Researcher: The target is an FHA domain-containing protein from Actinomycetes: MGDVTPEFAGSEIFRSDRYFKVWQYTVGHRRLILRSSRDRPPDTRIEIYFANVDLMLLRPSYDGLVIRRADDEECRQVGLDHGVEVEPGSLFLLGGGLRSFVVSAPPQWQEDEGEMNDPSWFGPLPGTR

The starting minibinder is: MFFRLKEGNQVAEINVYYDKENKEFFFLMRLKPVPLDEDEYSGEEFHVDLQELFDEAEKKYNQ

Folding the sequences together gives this model.
């Protein structure tokens, strides 16, 4: 994992200038992976993993990505907007505002030496562990 | 545009929208339990390839 800013409600938990694609979502396992390619030296691949995904509003890709943990009011608003319950602390915003987000367990990320099309560091199953 | 994908006792409802101001598509997915009286088309199990859904929506929007 590397060092990150401690997570607080409303706080930024991940930031990267890389280009991320929505890579994979599996309905049965409710897992989402965003993946960045190895575009420039020194290159690594970055994967961002979300578990227990019940609701998400995504763009196909992100040119730079900032993930922020939403505060309680934002959770309430998303719940109202989409007719679901959003538990406090389970909403993660992917670019500011409520126009891109994932409702899930806290995201994890890994930087590795994998190529763009190599299997995920998080594995197919039971990679959530 | 709307897709409904069933796997086991869960259904992923996927809406694909076009954001005209930013000229890009986005996906809204909501996972729901299968209703007791569901008579909806039960799709095959998918590895959901969101890029394929995006491409299909783009074609239909541009027709």
């Amino acid at each position: 994992m590397g060092d990150v800013t401690p997570e607080f409600a409303g706080s930024e938990i991940f930031r990267s200038d890389r280009y991320f694609k929505v890579w994979q979502y599996t309905v049965g396992h409710r897992r989402l992976i965003l993946r960045s390619s190895r575009d420039r030296p020194p290159d690594t691949r970055i994967e961002i993993y979300f578990a227990n995904v019940d609701l998400m509003l995504l763009r196909p890709s992100y040119d730079g990505l900032v993930i922020r943990r939403a505060d309680d009011e934002e959770c309430r608003q998303v719940g109202l907007d989409h007719g679901v319950e959003v538990e406090p602390g389970s909403l993660f915003l992917l670019g500011g505002g409520l126009r891109s987000f994932v409702v899930s367990a806290p995201p994890q990320w890994q930087e590795d030496e994998g190529e763009m099309n190599d299997p995920s560091w998080f594995g197919p199953l039971p990679g959530t562990r | 545009m709307f897709f409904r994908l069933k796997e086991g006792n869960q259904v992923a409802e996927i809406n694909v929208y076009y954001d005209k101001e930013n000229k890009e598509f986005f996906f809204l997915m909501r996972l729901k339990p299968v209703p007791l009286d569901e008579d909806e088309y039960s799709g095959e199990e998918f590895h959901v390839d969101l890029q394929e859904l995006f491409d299909e929506a783009e074609k239909k929007y541009n027709q």

Modeller: Every structure and outcome here is a computed prediction rather than a measurement.

Researcher: What does the first trial, L31Y in the binder's third strand, do?

Modeller: It is expected to make little difference. The binder has no reliable placement with either leucine or the larger, aromatic tyrosine, so contacts can't be compared. The starting design remains the template, the best design so far, on which each mutation is made.

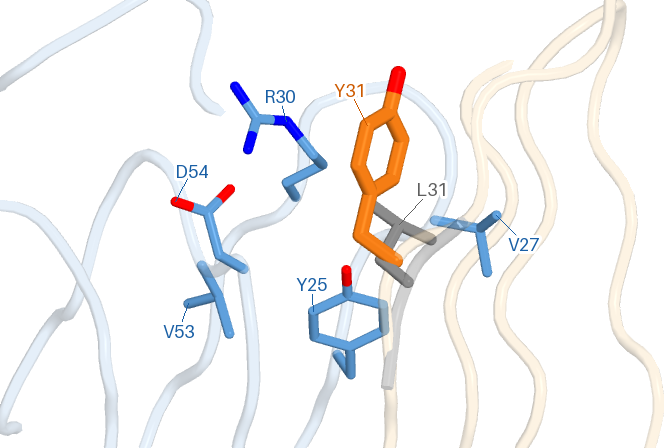
L31Y with target Y25, V27, R30 and D54, showing the old side chain in gray, the new in orange and target residues in blue. Each close-up shows one of several predicted models, with close polar atoms joined by dashes; the discussion ignores those that don't recur across predictions.

Researcher: What about R30W, next door on the binder?

Modeller: That is predicted to weaken binding. A flexible, positive side chain becomes a bulky, neutral ring system, but neither version docks convincingly, so the cause is unclear.

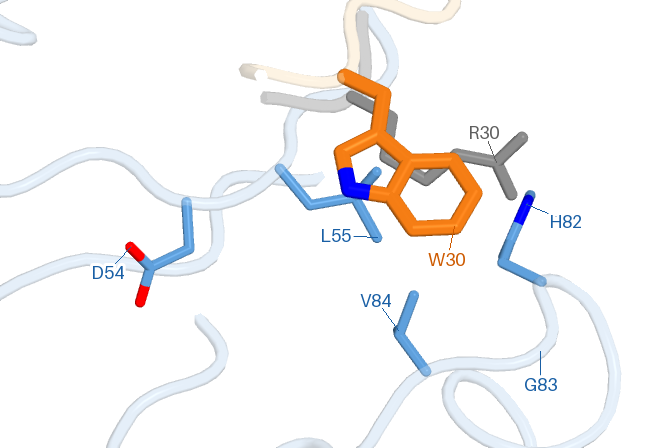
R30W with target D54, L55, H82 and V84.

Researcher: And F27W, on the same strand?

Modeller: It is expected to hurt. Tryptophan keeps the aromatic character and adds bulk. Crowding is possible, though the complex is too uncertain to show it.

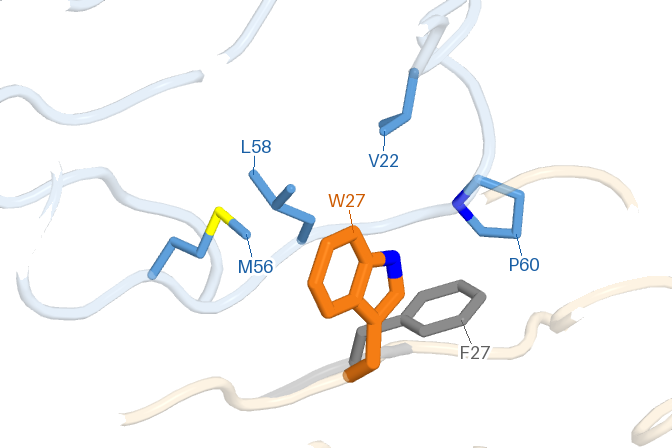
F27W with target V22, M56, L58 and P60.

Researcher: How does M29H, also in strand three, fare?

Modeller: It is expected to reduce affinity. Histidine puts a polar ring in place of a pliable hydrophobic chain. With no dependable pose for either, I can't point to a lost contact.

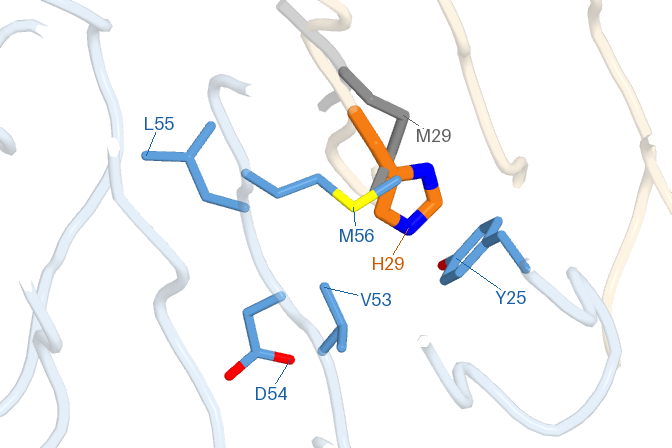
M29H with target Y25, V53 and M56.

Researcher: What happens with F26E, earlier in that strand?

Modeller: Predicted binding stays about level, even though an aromatic ring gives way to a negative charge. Both placements are uncertain, so this says little about what a well-seated binder needs there.

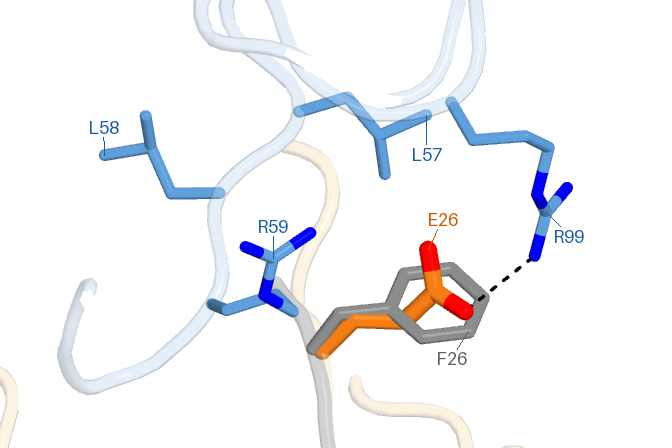
F26E with target L57, R59 and R99.

Researcher: And reversing a charge on that strand, with E24K?

Modeller: No real change in affinity is expected. Neither glutamate nor lysine gives a trustworthy complex in which to look for a charged partner.

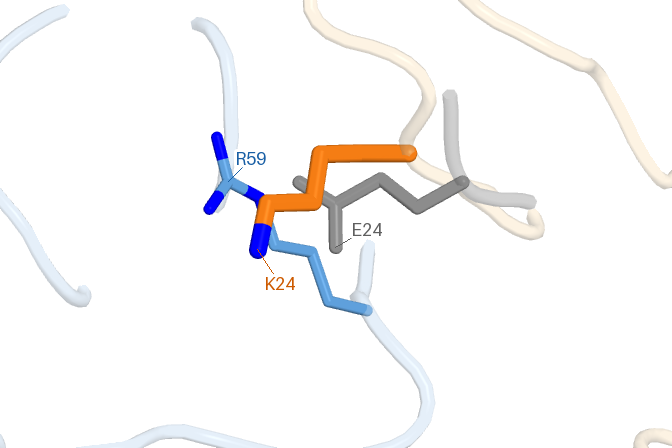
E24K with target R59.

Researcher: Back at binder position 29, what does M29Y do?

Modeller: Tyrosine is predicted to weaken binding, again with the docking unresolved. Both rings tried here do worse than methionine, which suggests that the position suits a slender, flexible side chain. The template is still the starting design.

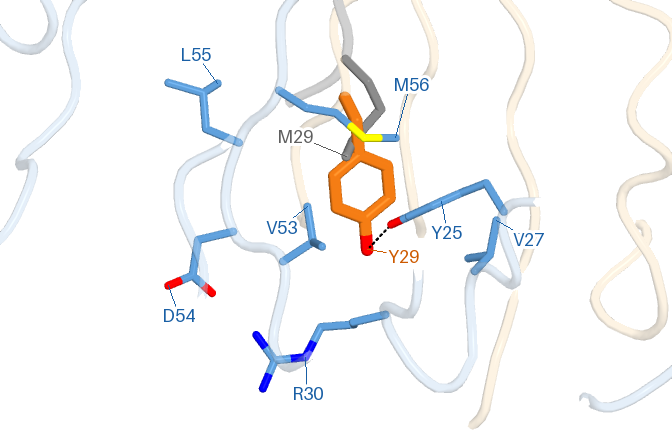
M29Y with target Y25, V27, V53 and M56.

Researcher: What about P33Y, further along strand three?

Modeller: This mutation is expected to help, and it enters the template. The binder now takes a credible pose, with its Y33 just grazing target R30 and D54. Such light contact hardly explains the gain. Proline lacks a backbone NH and restricts backbone shape, so removing it may let the strand form better, though this trial can't separate losing proline from gaining tyrosine.

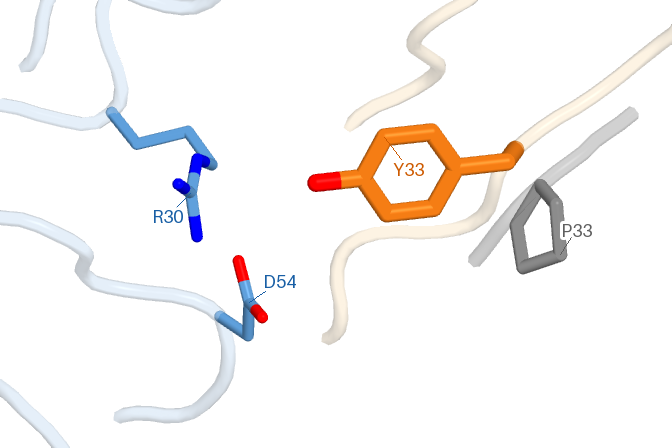
P33Y with target R30 and D54.

Researcher: How does E45I, in a binder loop, compare with that template?

Modeller: It is expected neither to help nor to hurt. Glutamate rests against target H29, whereas isoleucine only brushes target T26. Binder F27, H47 and L50 also lose their packing against target V22, T26 and Q24, respectively. The contacts don't explain why these losses cost so little, and the template keeps E45.

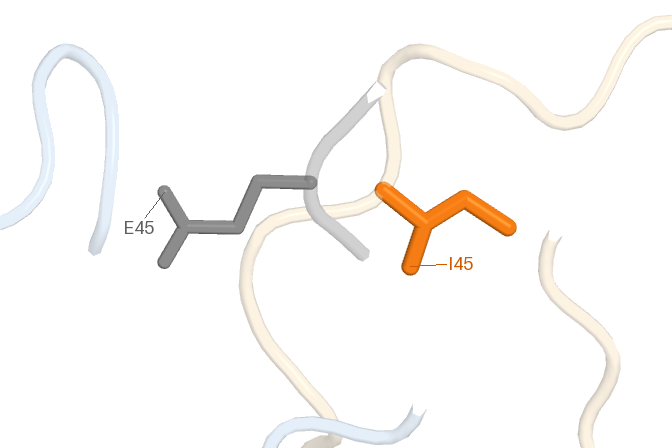
E45I, with the old binder laid onto the new pose and no target residue close enough to draw.

Researcher: And Q10Y, in the binder's second strand?

Modeller: Predicted affinity is much the same. Glutamine skims target V27, G28 and R30, while tyrosine sits more fully against the latter two, and binder E7 gains a hydrogen bond to the backbone of target G28. The broad ring adds contact without evident benefit, so it isn't kept.

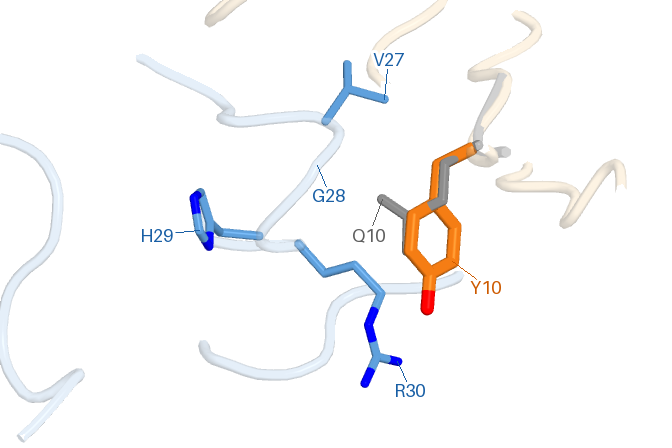
Q10Y with target V27, G28, H29 and R30.

Researcher: What comes of F46V, in the binder loop before strand four?

Modeller: It is predicted to strengthen binding, and joins P33Y in the template. Both residues lie against target V27 and share a backbone hydrogen bond with it. What is new is a hydrogen bond from neighbouring binder H47 to target T26. The smaller, beta-branched valine favors an extended backbone, and may help this segment line up with the target's strand.

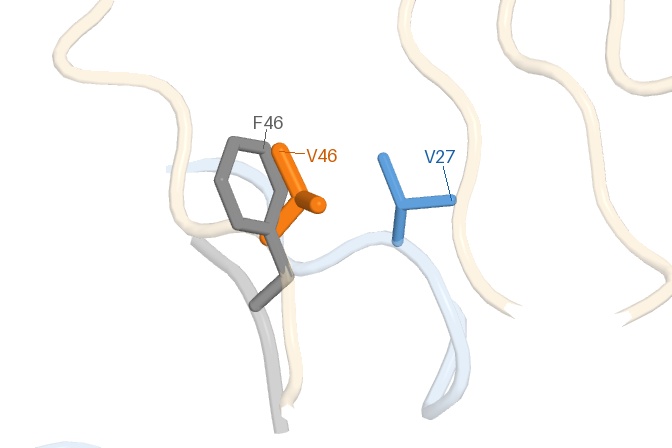
F46V with target V27.

Researcher: What about L53A, in the binder's helix?

Modeller: That is expected to reduce affinity sharply, so leucine stays. Neither residue keeps a consistent contact with the target, yet binder E24 loses its packing with target R59, and binder E45 with target T26 and H29. My inference is that leucine supports the binder's own fold, and trimming it disturbs the interface at a distance.

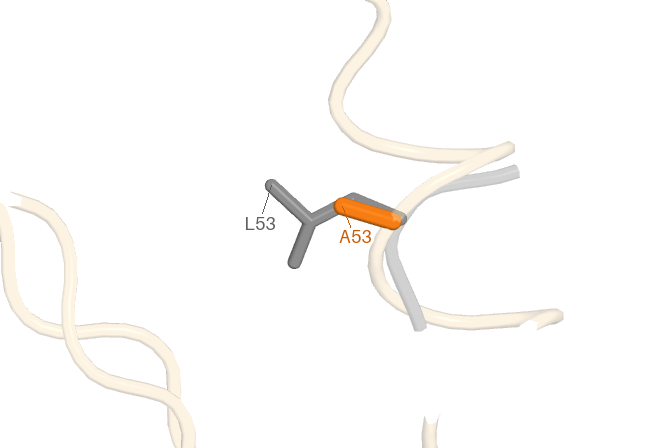
L53A, with no target residue near enough to draw.

Researcher: And L50I, in the same helix?

Modeller: Binding is predicted to hold about steady. Leucine lies across target V22, W23, Q24 and Y25, with a backbone hydrogen bond to W23. Isoleucine retains only the V22 contact, and binder H47 comes away from target Q24. Elsewhere, binder Y17 meets target L57, binder R30 meets target V84, and binder N22 hydrogen bonds to target R99. These gains may offset a poorer local fit from the shifted branch point. The template keeps leucine.

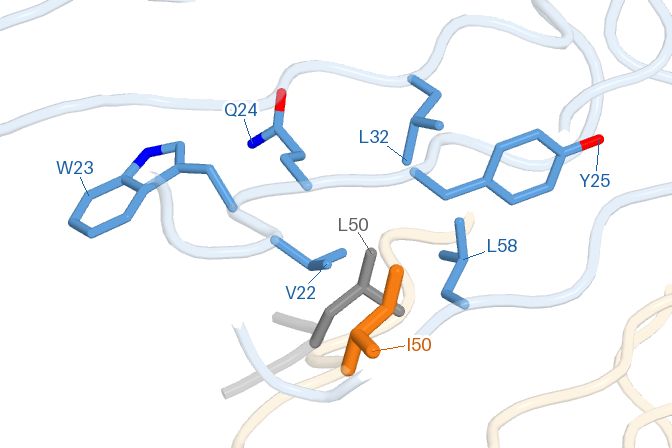
L50I with target V22, W23, Q24 and Y25.

Researcher: Returning to the binder's third strand, what does F27L do?

Modeller: It is expected to enhance affinity greatly, and is carried forward. Phenylalanine contacts target M56 and L58. Leucine gives up M56 but keeps both the packing and the backbone hydrogen bond with L58, so added contact doesn't explain the result. Since tryptophan is expected to hurt in the starting design, a plausible reading is that this hydrophobic spot is tight, and a smaller side chain lets the strands pair more comfortably.

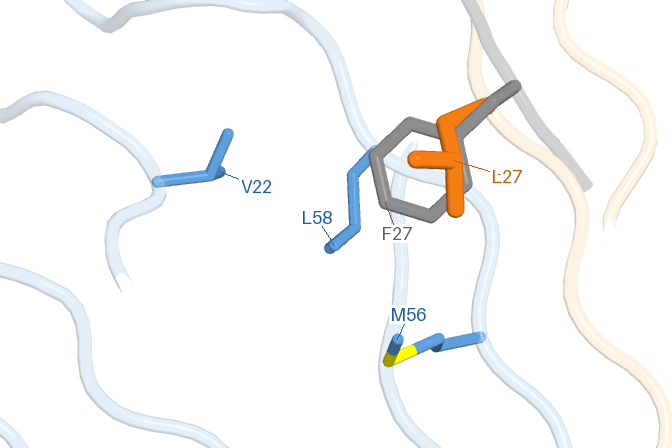
F27L with target V22, M56 and L58.

Researcher: How about L28A, right beside it?

Modeller: Little change in binding is predicted. Leucine nestles against target L57 and H82, while alanine's methyl group scarcely reaches target M56 and L57. That packing appears dispensable, but removing it brings no advantage, so the template is unchanged.

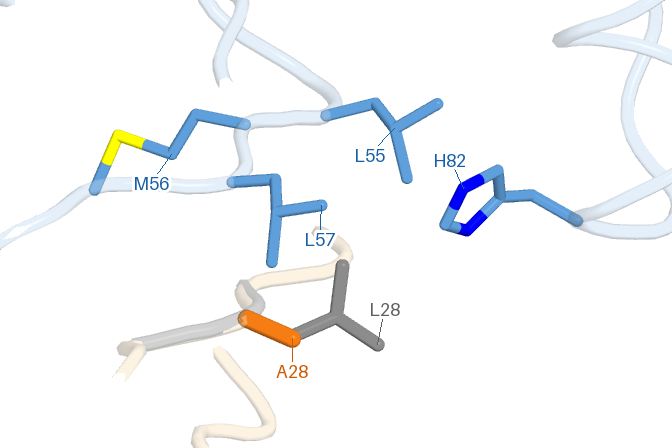
L28A with target M56, L57 and H82.

Researcher: And L31W, along the same strand?

Modeller: Tryptophan is expected to hurt, and isn't kept. It preserves leucine's packing with target R30 and D54 and the backbone hydrogen bond to D54, adding a hydrogen bond to target Y25 and contact with target V27. Binder L5 also gains contact with those last two. Binder E7 forms a salt bridge with target R30 but loses its packing and hydrogen bond at target G28, and binder A12 leaves target V27. The large ring may disrupt a fit worth more than the new contacts.

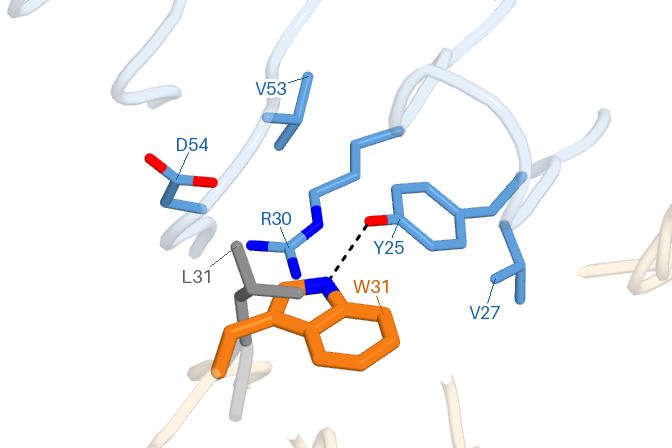
L31W with target Y25, V27, R30 and D54.

Researcher: What does Q10I do in strand two?

Modeller: It is expected to leave affinity about where it is. In this template, glutamine lies against target G28 and R30 and hydrogen bonds to the G28 backbone. Isoleucine's side chain can't make that bond, and settles against target V27 and G28. Together with the tyrosine result, this suggests a tolerant position. Glutamine stays.

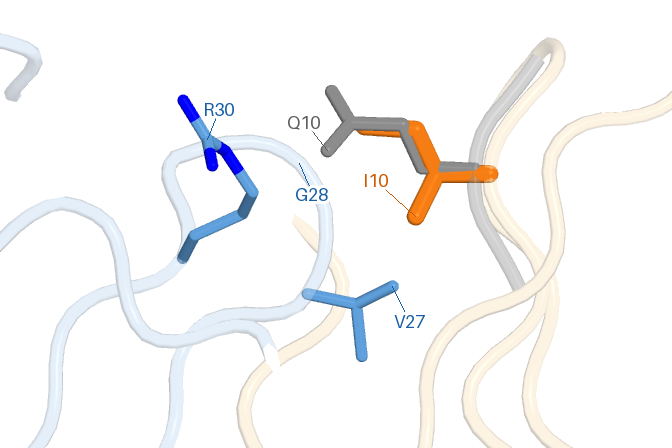
Q10I with target V27, G28 and R30.

Researcher: And R30S, in the binder's third strand?

Modeller: The predicted effect is roughly neutral, so the template stands. Arginine leans on target L55, while the short serine only grazes target D54 and L55. Arginine makes no salt bridge to the target here, which may be why its charge can be spared.

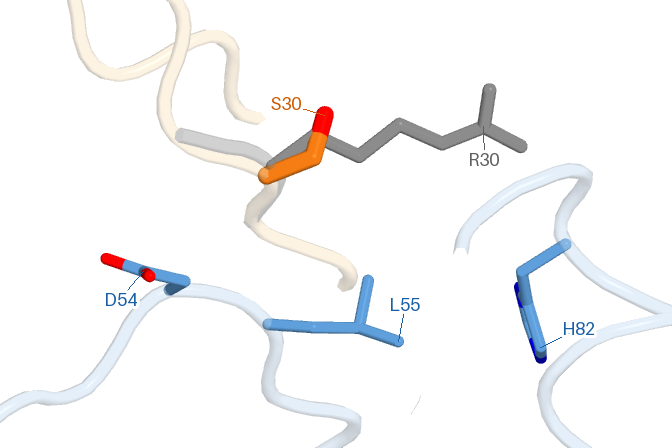
R30S with target D54, L55 and H82.

Researcher: Which design ranks highest overall?

Modeller: The one with P33Y, F46V and F27L, which is predicted to bind far more strongly than the start and has a confidently modelled interface: MFFRLKEGNQVAEINVYYDKENKEFFLLMRLKYVPLDEDEYSGEEVHVDLQELFDEAEKKYNQ

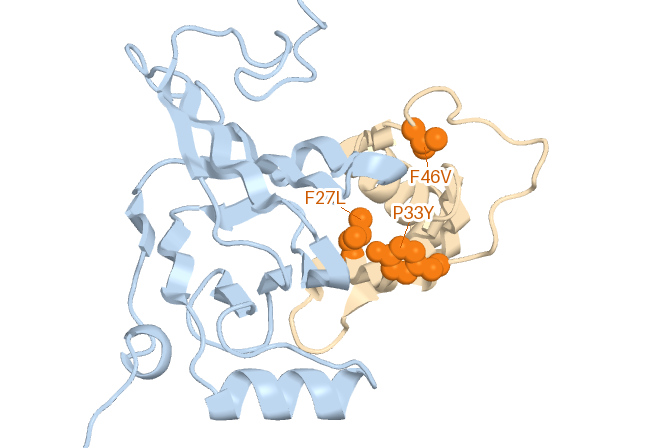
The whole final complex, with the target pale blue, the binder pale orange and side chains that differ from the start as orange spheres.

Researcher: So what does this target want from a binder?

Modeller: The predictions favor backbone pairing along two stretches. Binder L27, M29 and L31 hydrogen bond with target L58, M56 and D54, respectively, while binder V46, V48 and L50 do so with target V27, Y25 and W23.

Around these, binder E7 and Q10 bond to the backbone of target G28, binder H47 bonds to target T26, and binder Q51 and F54 cover the region around target V22 and P60. Binder D19 and E24 form salt bridges with target R99 and R59, though no trial establishes their worth.

For side chains, the predictions favor modest, non-aromatic hydrophobic residues along the paired stretches: leucine at binder positions 27 and 31, methionine at 29 and valine at 46. They also prefer tyrosine to proline at 33, and leucine to alanine at 53, away from the target. There is latitude at binder positions 10, 28, 45 and 50 for the substitutions tried, and 30 accepts serine. They argue against tryptophan at 27, 30 or 31, and against histidine or tyrosine at 29.